Mutating a minibinder against a universal stress protein

The target is a universal stress protein from Piscirickettsiaceae.

Target sequence: MHHYQTVLVAVDFSQHSDQAIARAKQLAAMYGAELHLLHVIEEPMYPVYDDISLTATPNAWFPDILESLQKAATQKLHHLAETNQIPTTACHIVTGFPKAQIVDYANQIQADLIVMGRHGMSFFDKLIGSTTDNVLHQAHCDVMTVTLDS

Starting binder sequence: SLEEEFEELVESMSSRQLARALILIYLNVFDDEEDMEFARRIGRRAKEEGGSYRLSEEERRQARRILLRFLAAYHRPR

A model of the two together, with the target as the first chain:
């Protein structure tokens, strides 16, 4: 029987997140493992042509939008954790590319299992790429993908 | 007031800035199914059309409404 000690759940606030958390809780209880939740605030890899005017000067609108995203994500993650009886000290939010940040954070906490939705970040991944496929290829630990039952 | 500041800010945004802001919200936060479907639609169009991407006037109005609602819900004072 494989022994997991630290389980990381990558959360995108979709119905897949609910299923991923439920499965991870079951596994963590089975193995007596720590459970951690991670949400990555993803910046789109939009063409550079749009970014010149946005990134060339400090822009009043971008800091407000980013701060609002961080506050929204924090509130949603803490609510999701509360609903699942997970302490907020196990919640973490980073900004960056989900595929890189999920693997990096898993390494940081020495996670031995990553749990995510089968199409993690799935609301948009068909348009800009699949985070799940990249995590599967780059992770140094077991990765479990969870599908919706319906 | 803060709401007036956000309205002025959002009104000054170009189609590209609005689309990028909505893509950021869509990728990270999902509070309204209708808004998510709209953001998904413009994101799909942006990928397909690339650098020629442009919002129609109706799409600009919808994008502004969504962004203002989001900022009003999660804002902080300046």
């Amino acid at each position: 029987m494989h022994h997991y000690q630290t389980v990381l759940v990558a959360v995108d606030f979709s119905q897949h997140s609910d299923q991923a958390i439920a499965r991870a809780k079951q596994l963590a209880a089975m193995y007596g493992a720590e459970l951690h939740l991670l949400h990555v605030i993803e910046e789109p890899m939009y063409p550079v042509y749009d970014d010149i005017s946005l990134t060339a000067t400090p822009n009043a609108w971008f800091p407000d939008i980013l701060e609002s995203l961080q506050k929204a994500a924090t509130q949603k993650l803490h609510h999701l954790a509360e609903t699942n009886q997970i302490p907020t000290t196990a919640c973490h939010i980073v900004t960056g590319f989900p595929k890189a940040q999920i693997v990096d954070y898993a390494n940081q906490i020495q996670a031995d299992l990553i749990v995510m939705g089968r199409h993690g970040m799935s609301f948009f991944d068909k348009l800009i790429g699949s985070t799940t496929d990249n995590v599967l290829h780059q992770a140094h630990c077991d990765v479990m993908t969870v599908t919706l039952d319906s | 007031s803060l709401e007036e500041e956000f309205e002025e800010l959002v009104e000054s945004m170009s189609s590209r800035q609005l689309a990028r802001a909505l893509i950021l919200i869509y990728l990270n936060v999902f509070d309204d199914e209708e808004d998510m479907e709209f953001a998904r639609r413009i994101g799909r169009r942006a990928k397909e059309e690339g650098g020629s991407y442009r919002l129609s006037e109706e799409e600009r109005r919808q994008a502004r409404r969504i962004l203002l609602r989001f900022l009003a819900a999660y804002h902080r004072p300046r």

All structures and binding outcomes described here are computed predictions, not measurements.

Q: What does leucine in place of Gln17, in the binder's second helix, do?

A: It ranks lower than the starting design, which remains the template, the design that each trial builds on. Gln17 rests against the target's Trp61. Leucine might seem a natural partner for that ring, but it cannot hydrogen bond, which may matter here. The variant has no reliable pose to confirm this.

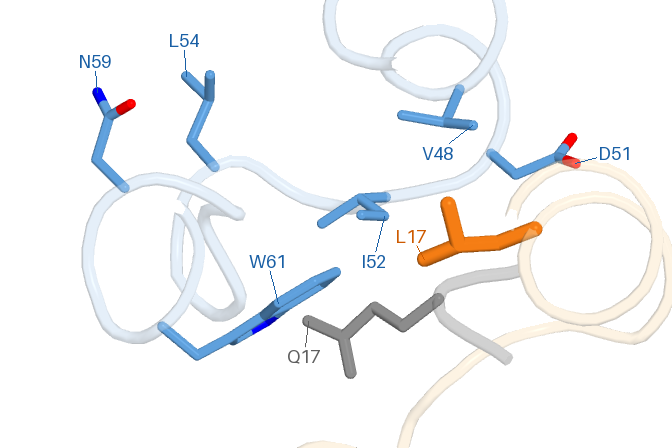
Leucine in place of binder Gln17 near target Leu54, Asn59 and Trp61, with the old side chain gray, the new one orange and target residues blue. The close-ups each come from a single predicted structure, whose polar contacts are dashed; a bond that most other predictions lack is treated as absent in the text.

Q: What about threonine in place of Ile25, further along that helix?

A: Predicted affinity falls, and Ile25 stays. Isoleucine makes a hydrophobic contact with the target's Leu69. Threonine is smaller and more polar, so it probably covers that leucine less well, though its placement is uncertain.

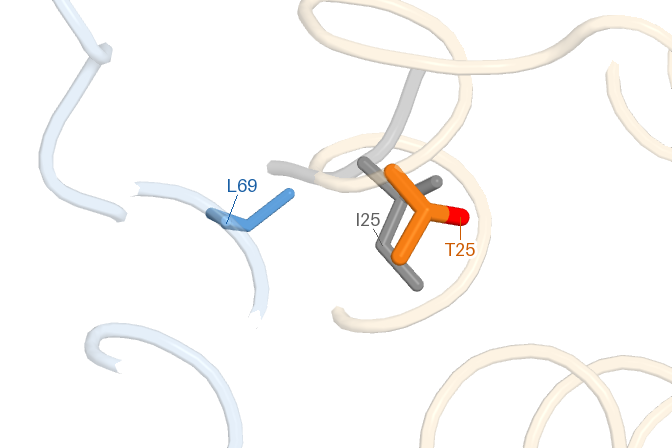
Threonine in place of binder Ile25, with target Leu69.

Q: How does the binder fare with glutamine in place of Asn28, ending helix 2, and tyrosine in place of Gly43, in helix 3?

A: It underperforms in silico, and neither mutation is kept. Asn28 lies against the target's Ile41 and hydrogen bonds to the backbone of its Glu42, while Gly43 only grazes target Leu127. A longer amide could miss that bond, or tyrosine could crowd the space glycine leaves. The trial yields no dependable pose and cannot separate the two.

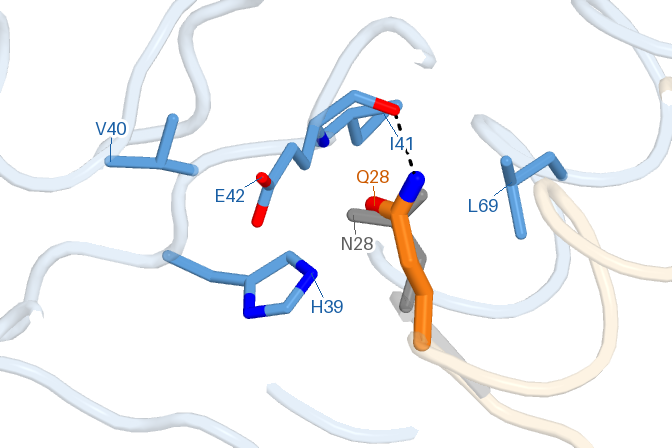
Glutamine in place of binder Asn28, near target Ile41, Glu42 and Leu69.

Q: What follows from methionine in place of Phe70, in helix 4, with glutamate in place of Arg76, in the binder's tail?

A: The result is a poorer predicted binder, so the template holds. Phe70 lies across the target's Ser68, Leu69 and Ala72, whereas Arg76 has no lasting contact. Trading a broad, rigid ring for a flexible chain is a plausible cause, but the charge reversal could contribute, and the pose is unresolved.

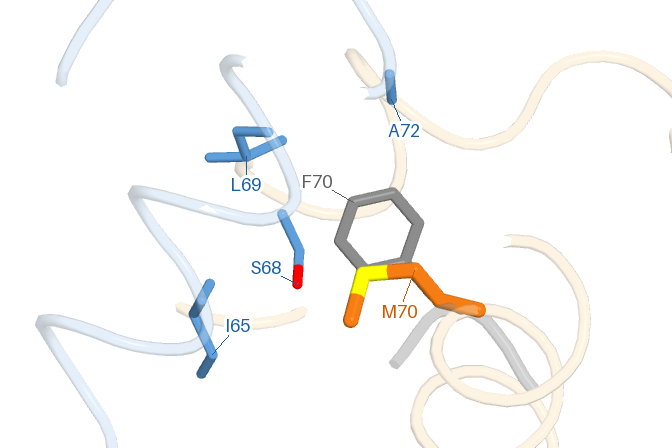
Methionine in place of binder Phe70, overlaid on the earlier pose near target Ser68, Leu69 and Ala72.

Q: And glutamine in place of Arg20, in helix 2, with glutamate in place of Arg78, at the binder's C-terminus?

A: This pair ranks lower and is dropped. Arg20 leans on the target's Leu54, while Arg78 has no regular partner. Both mutations remove positive charge, which might matter near an acidic stretch of the target, but without a trustworthy pose the cause stays open.

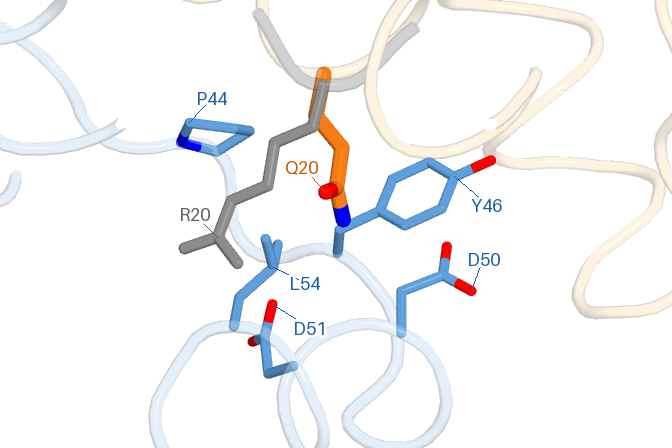
Glutamine in place of binder Arg20, overlaid on the earlier pose near target Asp50, Asp51 and Leu54.

Q: What happens in helix 2 with glutamate in place of Gln17 and glutamate in place of Tyr26?

A: Predicted affinity is about the same, and the template is unchanged. The binder's Gln17 meets target Trp61, and its Tyr26 meets target Phe123 and Phe124. Replacing a ring with a charge beside phenylalanines would normally be costly. Either that contact matters little or the two mutations offset each other; no firm pose emerges to decide.

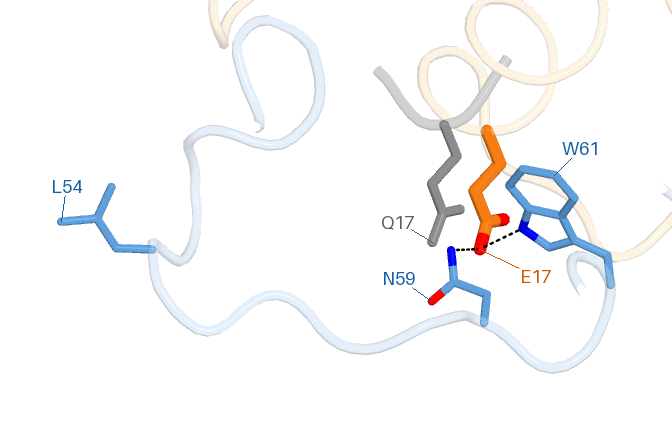
Glutamate in place of binder Gln17, near target Leu54, Asn59 and Trp61.

Q: How does leucine in place of Phe30, in the loop after helix 2, combine with methionine in place of Phe70?

A: The combination underperforms in silico and is set aside. The binder's Phe30 only brushes target Lys76, while its Phe70 covers part of the target helix around Leu69. Both variants with Met70 do worse, which suggests the ring is useful, although neither isolates that mutation or docks convincingly.

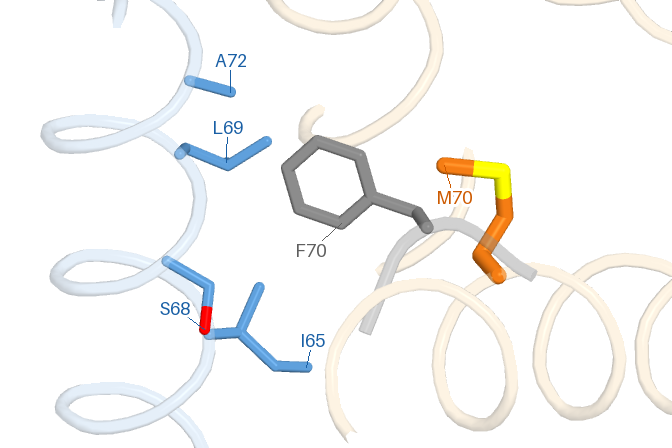
Methionine in place of binder Phe70, near target Ile65, Ser68, Leu69 and Ala72.

Q: What does arginine in place of the binder's Gln17 do?

A: It makes a poorer predicted binder, and glutamine stays. Arginine can stack on tryptophan, but no credible pose shows it doing so with the target's Trp61. Like leucine, and unlike glutamine or glutamate, its side chain cannot accept a hydrogen bond, a possible reason that both fare badly.

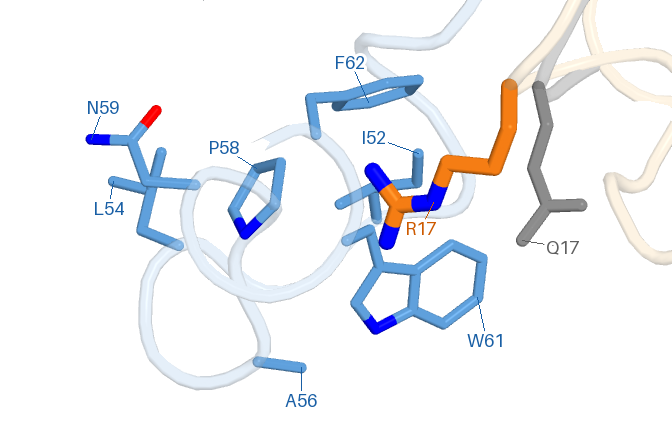
Arginine in place of binder Gln17, near target Asn59, Trp61 and Phe62.

Q: What comes of arginine in place of Ile25 and alanine in place of Leu27, both in helix 2?

A: Predicted affinity falls, and both are discarded. Ile25 touches the target's Leu69, and Leu27 nestles among its Glu42, Pro44, Phe124 and Ile128. Arginine brings charge to a greasy contact, and alanine removes nonpolar bulk. Either could hurt, and the pose is uncertain, though the threonine result also suggests that position 25 prefers a hydrophobic residue.

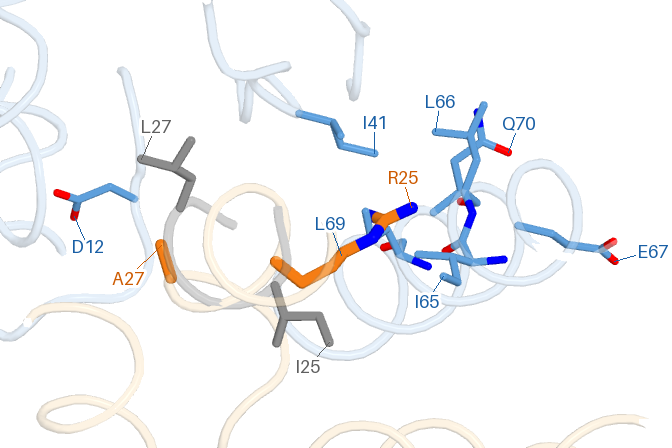
Arginine in place of binder Ile25 and alanine in place of Leu27, overlaid on the earlier pose near target Ile41, Ile65 and Leu69.

Q: What about lysine in place of Arg40, in helix 3, with tyrosine in place of His75, in the tail?

A: The variant ranks lower and is not carried forward. Both original residues are peripheral: Arg40 skims the target's Phe123, and His75 its Ser68 and Lys71. Lysine keeps the charge and tyrosine keeps a ring. With no clear pose for the variant, the contacts do not explain the loss.

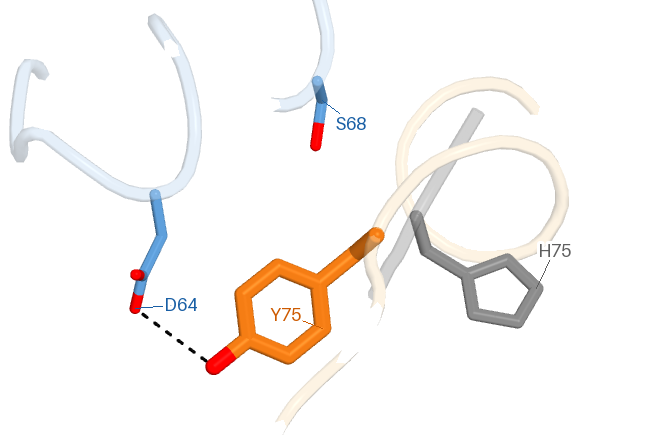
Tyrosine in place of binder His75, near target Asp64 and Ser68.

Q: What is the effect of tryptophan in place of Arg44, in the binder's third helix?

A: The ranking hardly moves, and the template keeps arginine. Arg44 has no consistent target contact, so there may be little to lose. Tryptophan offers a large nonpolar face, but no settled pose shows it finding a partner.

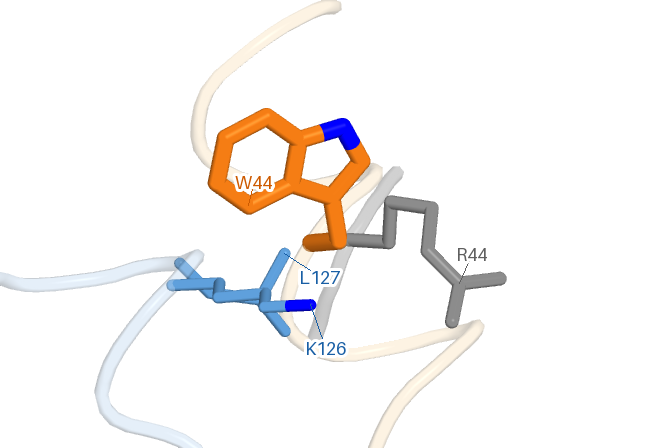
Tryptophan in place of binder Arg44, overlaid on the earlier pose near target Lys126 and Leu127.

Q: How does isoleucine in place of the binder's Tyr26 fare?

A: It performs about as well as the template in silico and is not adopted. Tyr26 sits against the target's Phe123 and Phe124, and isoleucine could supply a similar nonpolar surface. Together with the glutamate result, this hints at a tolerant position, though neither variant has a well-defined pose.

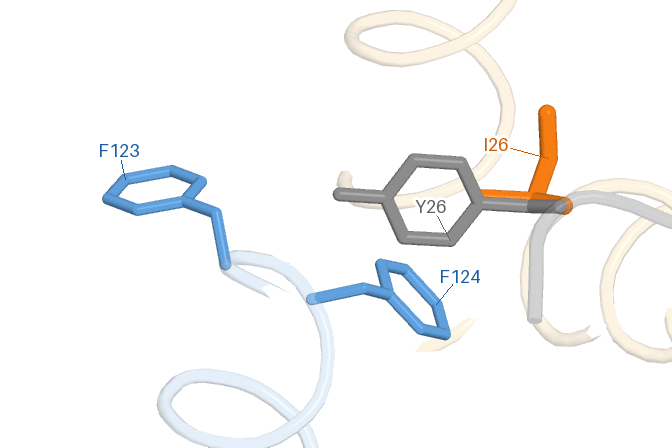
Isoleucine in place of binder Tyr26, with target Phe123 and Phe124.

Q: What happens with aspartate in place of Gln17 and phenylalanine in place of Asn28, toward opposite ends of helix 2?

A: Predicted affinity rises, and this variant becomes the template. Asp17 keeps the contact with the target's Trp61 and adds a hydrogen bond, plausibly accepted from the ring NH. Phe28 gives up asparagine's contacts with target Ile41 and Glu42 and settles among Phe13, Leu69, Ala72, Ala73 and Lys76. That largely nonpolar pocket should suit an aromatic ring.

The pose shifts too. The binder's Arg20 now hydrogen bonds to target Asn59, its Leu24 reaches Trp61, and its Leu27 makes a backbone hydrogen bond to Lys76. Meanwhile binder Phe6, Leu27 and Val29 lose their hold on target Asp64, Phe124 and Ala72, respectively. Neither mutation is tested alone, so the credit belongs to the pair.

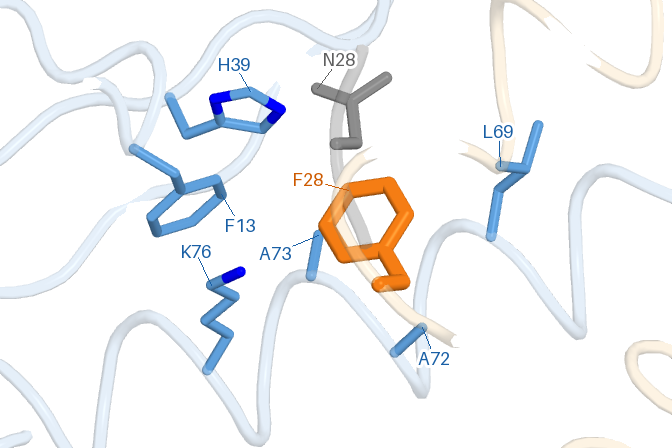
Phenylalanine in place of binder Asn28, with the old binder overlaid on the new pose near target Phe13, Leu69, Ala72, Ala73 and Lys76.

Q: What does asparagine in place of Tyr74, just past the binder's fourth helix, change?

A: Predicted affinity stays roughly level, and Tyr74 is retained. Tyrosine lies along the target's Ser68, Ala72 and Gln75, while the shorter asparagine keeps Ser68 and Ala72 only. The reach to Gln75 therefore seems to add little.

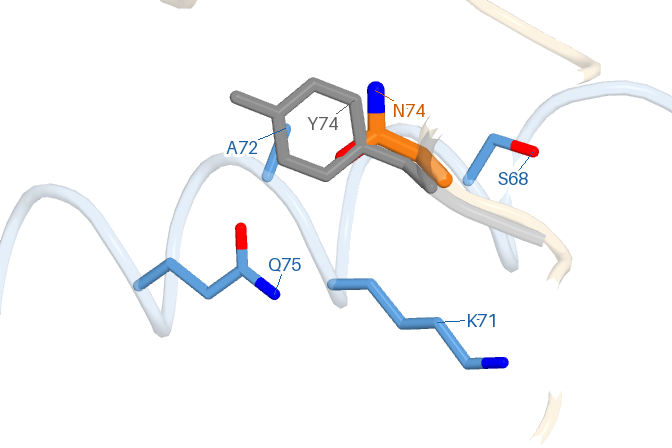
Asparagine in place of binder Tyr74, near target Ser68, Lys71, Ala72 and Gln75.

Q: And proline in place of Arg76, in the binder's tail?

A: This is a poorer predicted binder, so arginine stays. Arg76 makes only glancing contact with the target's Lys71, while proline rests against its Glu67. The new contact does not explain the drop. Proline may constrain the tail, or the positive charge may be useful, which would also fit the earlier variant carrying glutamate here.

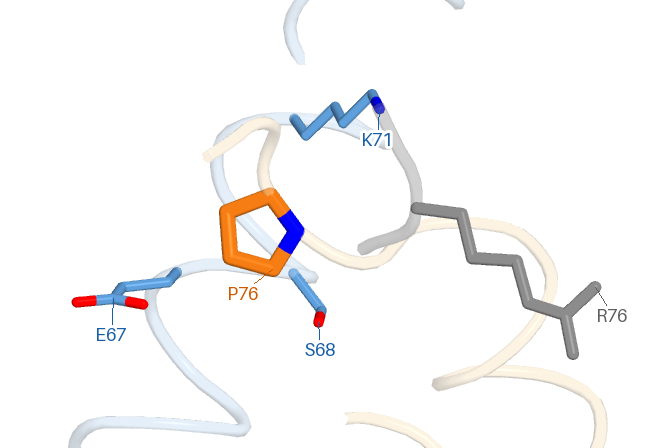
Proline in place of binder Arg76, with the old binder overlaid on the new pose near target Glu67, Ser68 and Lys71.

Q: What does proline in place of Leu27, near the end of helix 2, do?

A: It outperforms the template in silico and replaces it. Proline keeps leucine's backbone hydrogen bond to the target's Lys76, which needs only the carbonyl oxygen, and adds contact with target Phe13. The binder's Leu24 also gains target Glu42, while its Arg20 loses the bond to Asn59. Proline often disrupts helices, but this close to the end it is probably tolerated, and its compact ring appears to fit against Phe13.

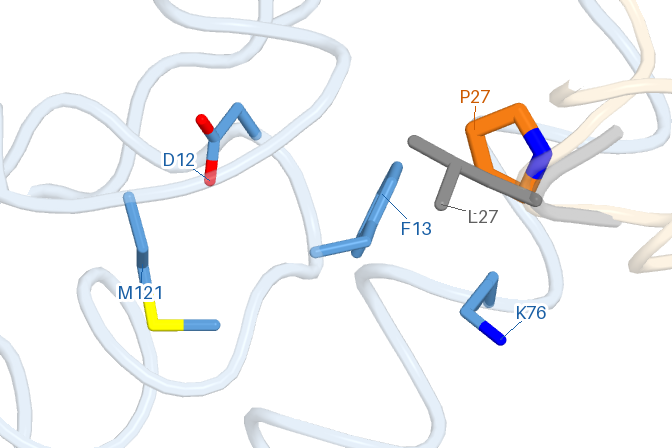
Proline in place of binder Leu27, near target Phe13 and Lys76.

Q: What comes of asparagine in place of Phe6, in helix 1, with alanine in place of Arg20, in helix 2?

A: The pair ranks higher, and both mutations enter the template. Phe6 has only a faint contact with the target's Asp64, and Asn6 has no steady one. Ala20 touches target Trp61, as arginine does. No new contact at either position accounts for the gain. Alanine may steady the helix or relieve crowding, and asparagine may remove an underused greasy surface, but their effects cannot be separated.

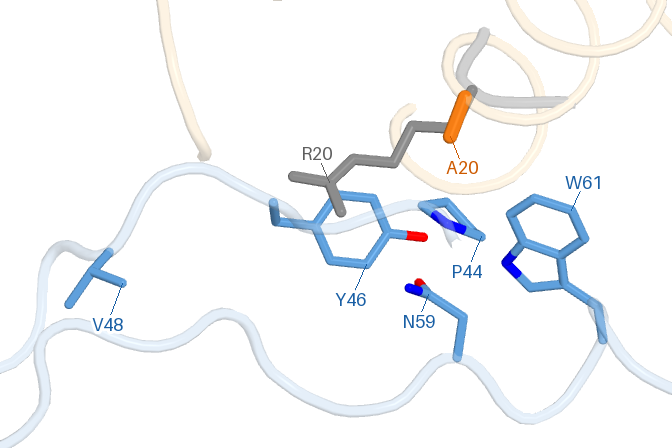
Alanine in place of binder Arg20, near target Pro44, Tyr46, Asn59 and Trp61.

The best design overall carries Asn6, Asp17, Ala20, Pro27 and Phe28. It ranks far higher than the starting binder, and its interface is predicted with confidence.

Final binder sequence: SLEEENEELVESMSSRDLAAALILIYPFVFDDEEDMEFARRIGRRAKEEGGSYRLSEEERRQARRILLRFLAAYHRPR

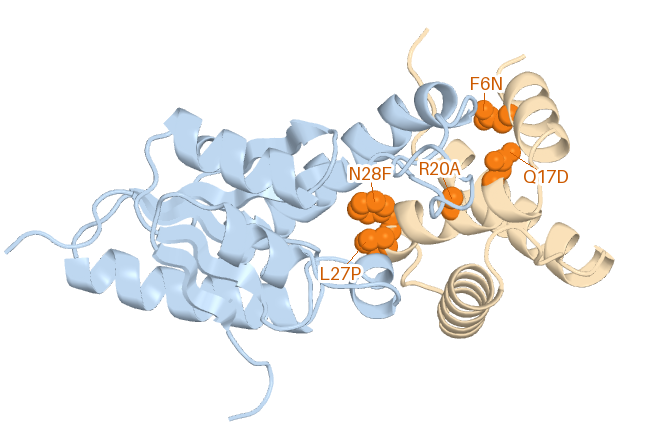
The whole final complex, with the target pale blue, the binder pale orange and side chains that differ from the start as orange spheres.

Q: What does this target want from a binder?

A: The predictions favor an interface built around helix 2. At one end, the target's Trp61 is surrounded by the binder's Leu9, Met13, Asp17, Ala20, Ala21 and Leu24. Position 17 seems to need a hydrogen-bond acceptor, and a small residue suffices at 20. Leu24 also reaches target Glu42, Pro44, Phe62 and Leu69. At the other end, the predictions favor proline at 27 against target Phe13 and an aromatic ring at 28 between Phe13, Leu69 and Ala72. The mutations at 17, 20 and 28 show their benefit only as members of pairs.

From helix 4, the binder's Phe70 and Leu71 cover the target helix from Ile65 to Ala72 with nonpolar surface. Binder Ile23, Tyr26, Arg40, Arg44 and Lys47 line the target's Phe123, Phe124 and Leu127, with Lys47 hydrogen bonding to the Leu127 backbone. Positions 26, 44 and 74 appear tolerant.

The predictions argue against leucine or arginine at binder position 17, polar residues at 25, proline at 76 and, less directly, methionine at 70. Apart from proline at 76, those cautions come from uncertain poses before the binder shifts, so they may not transfer fully to the final design.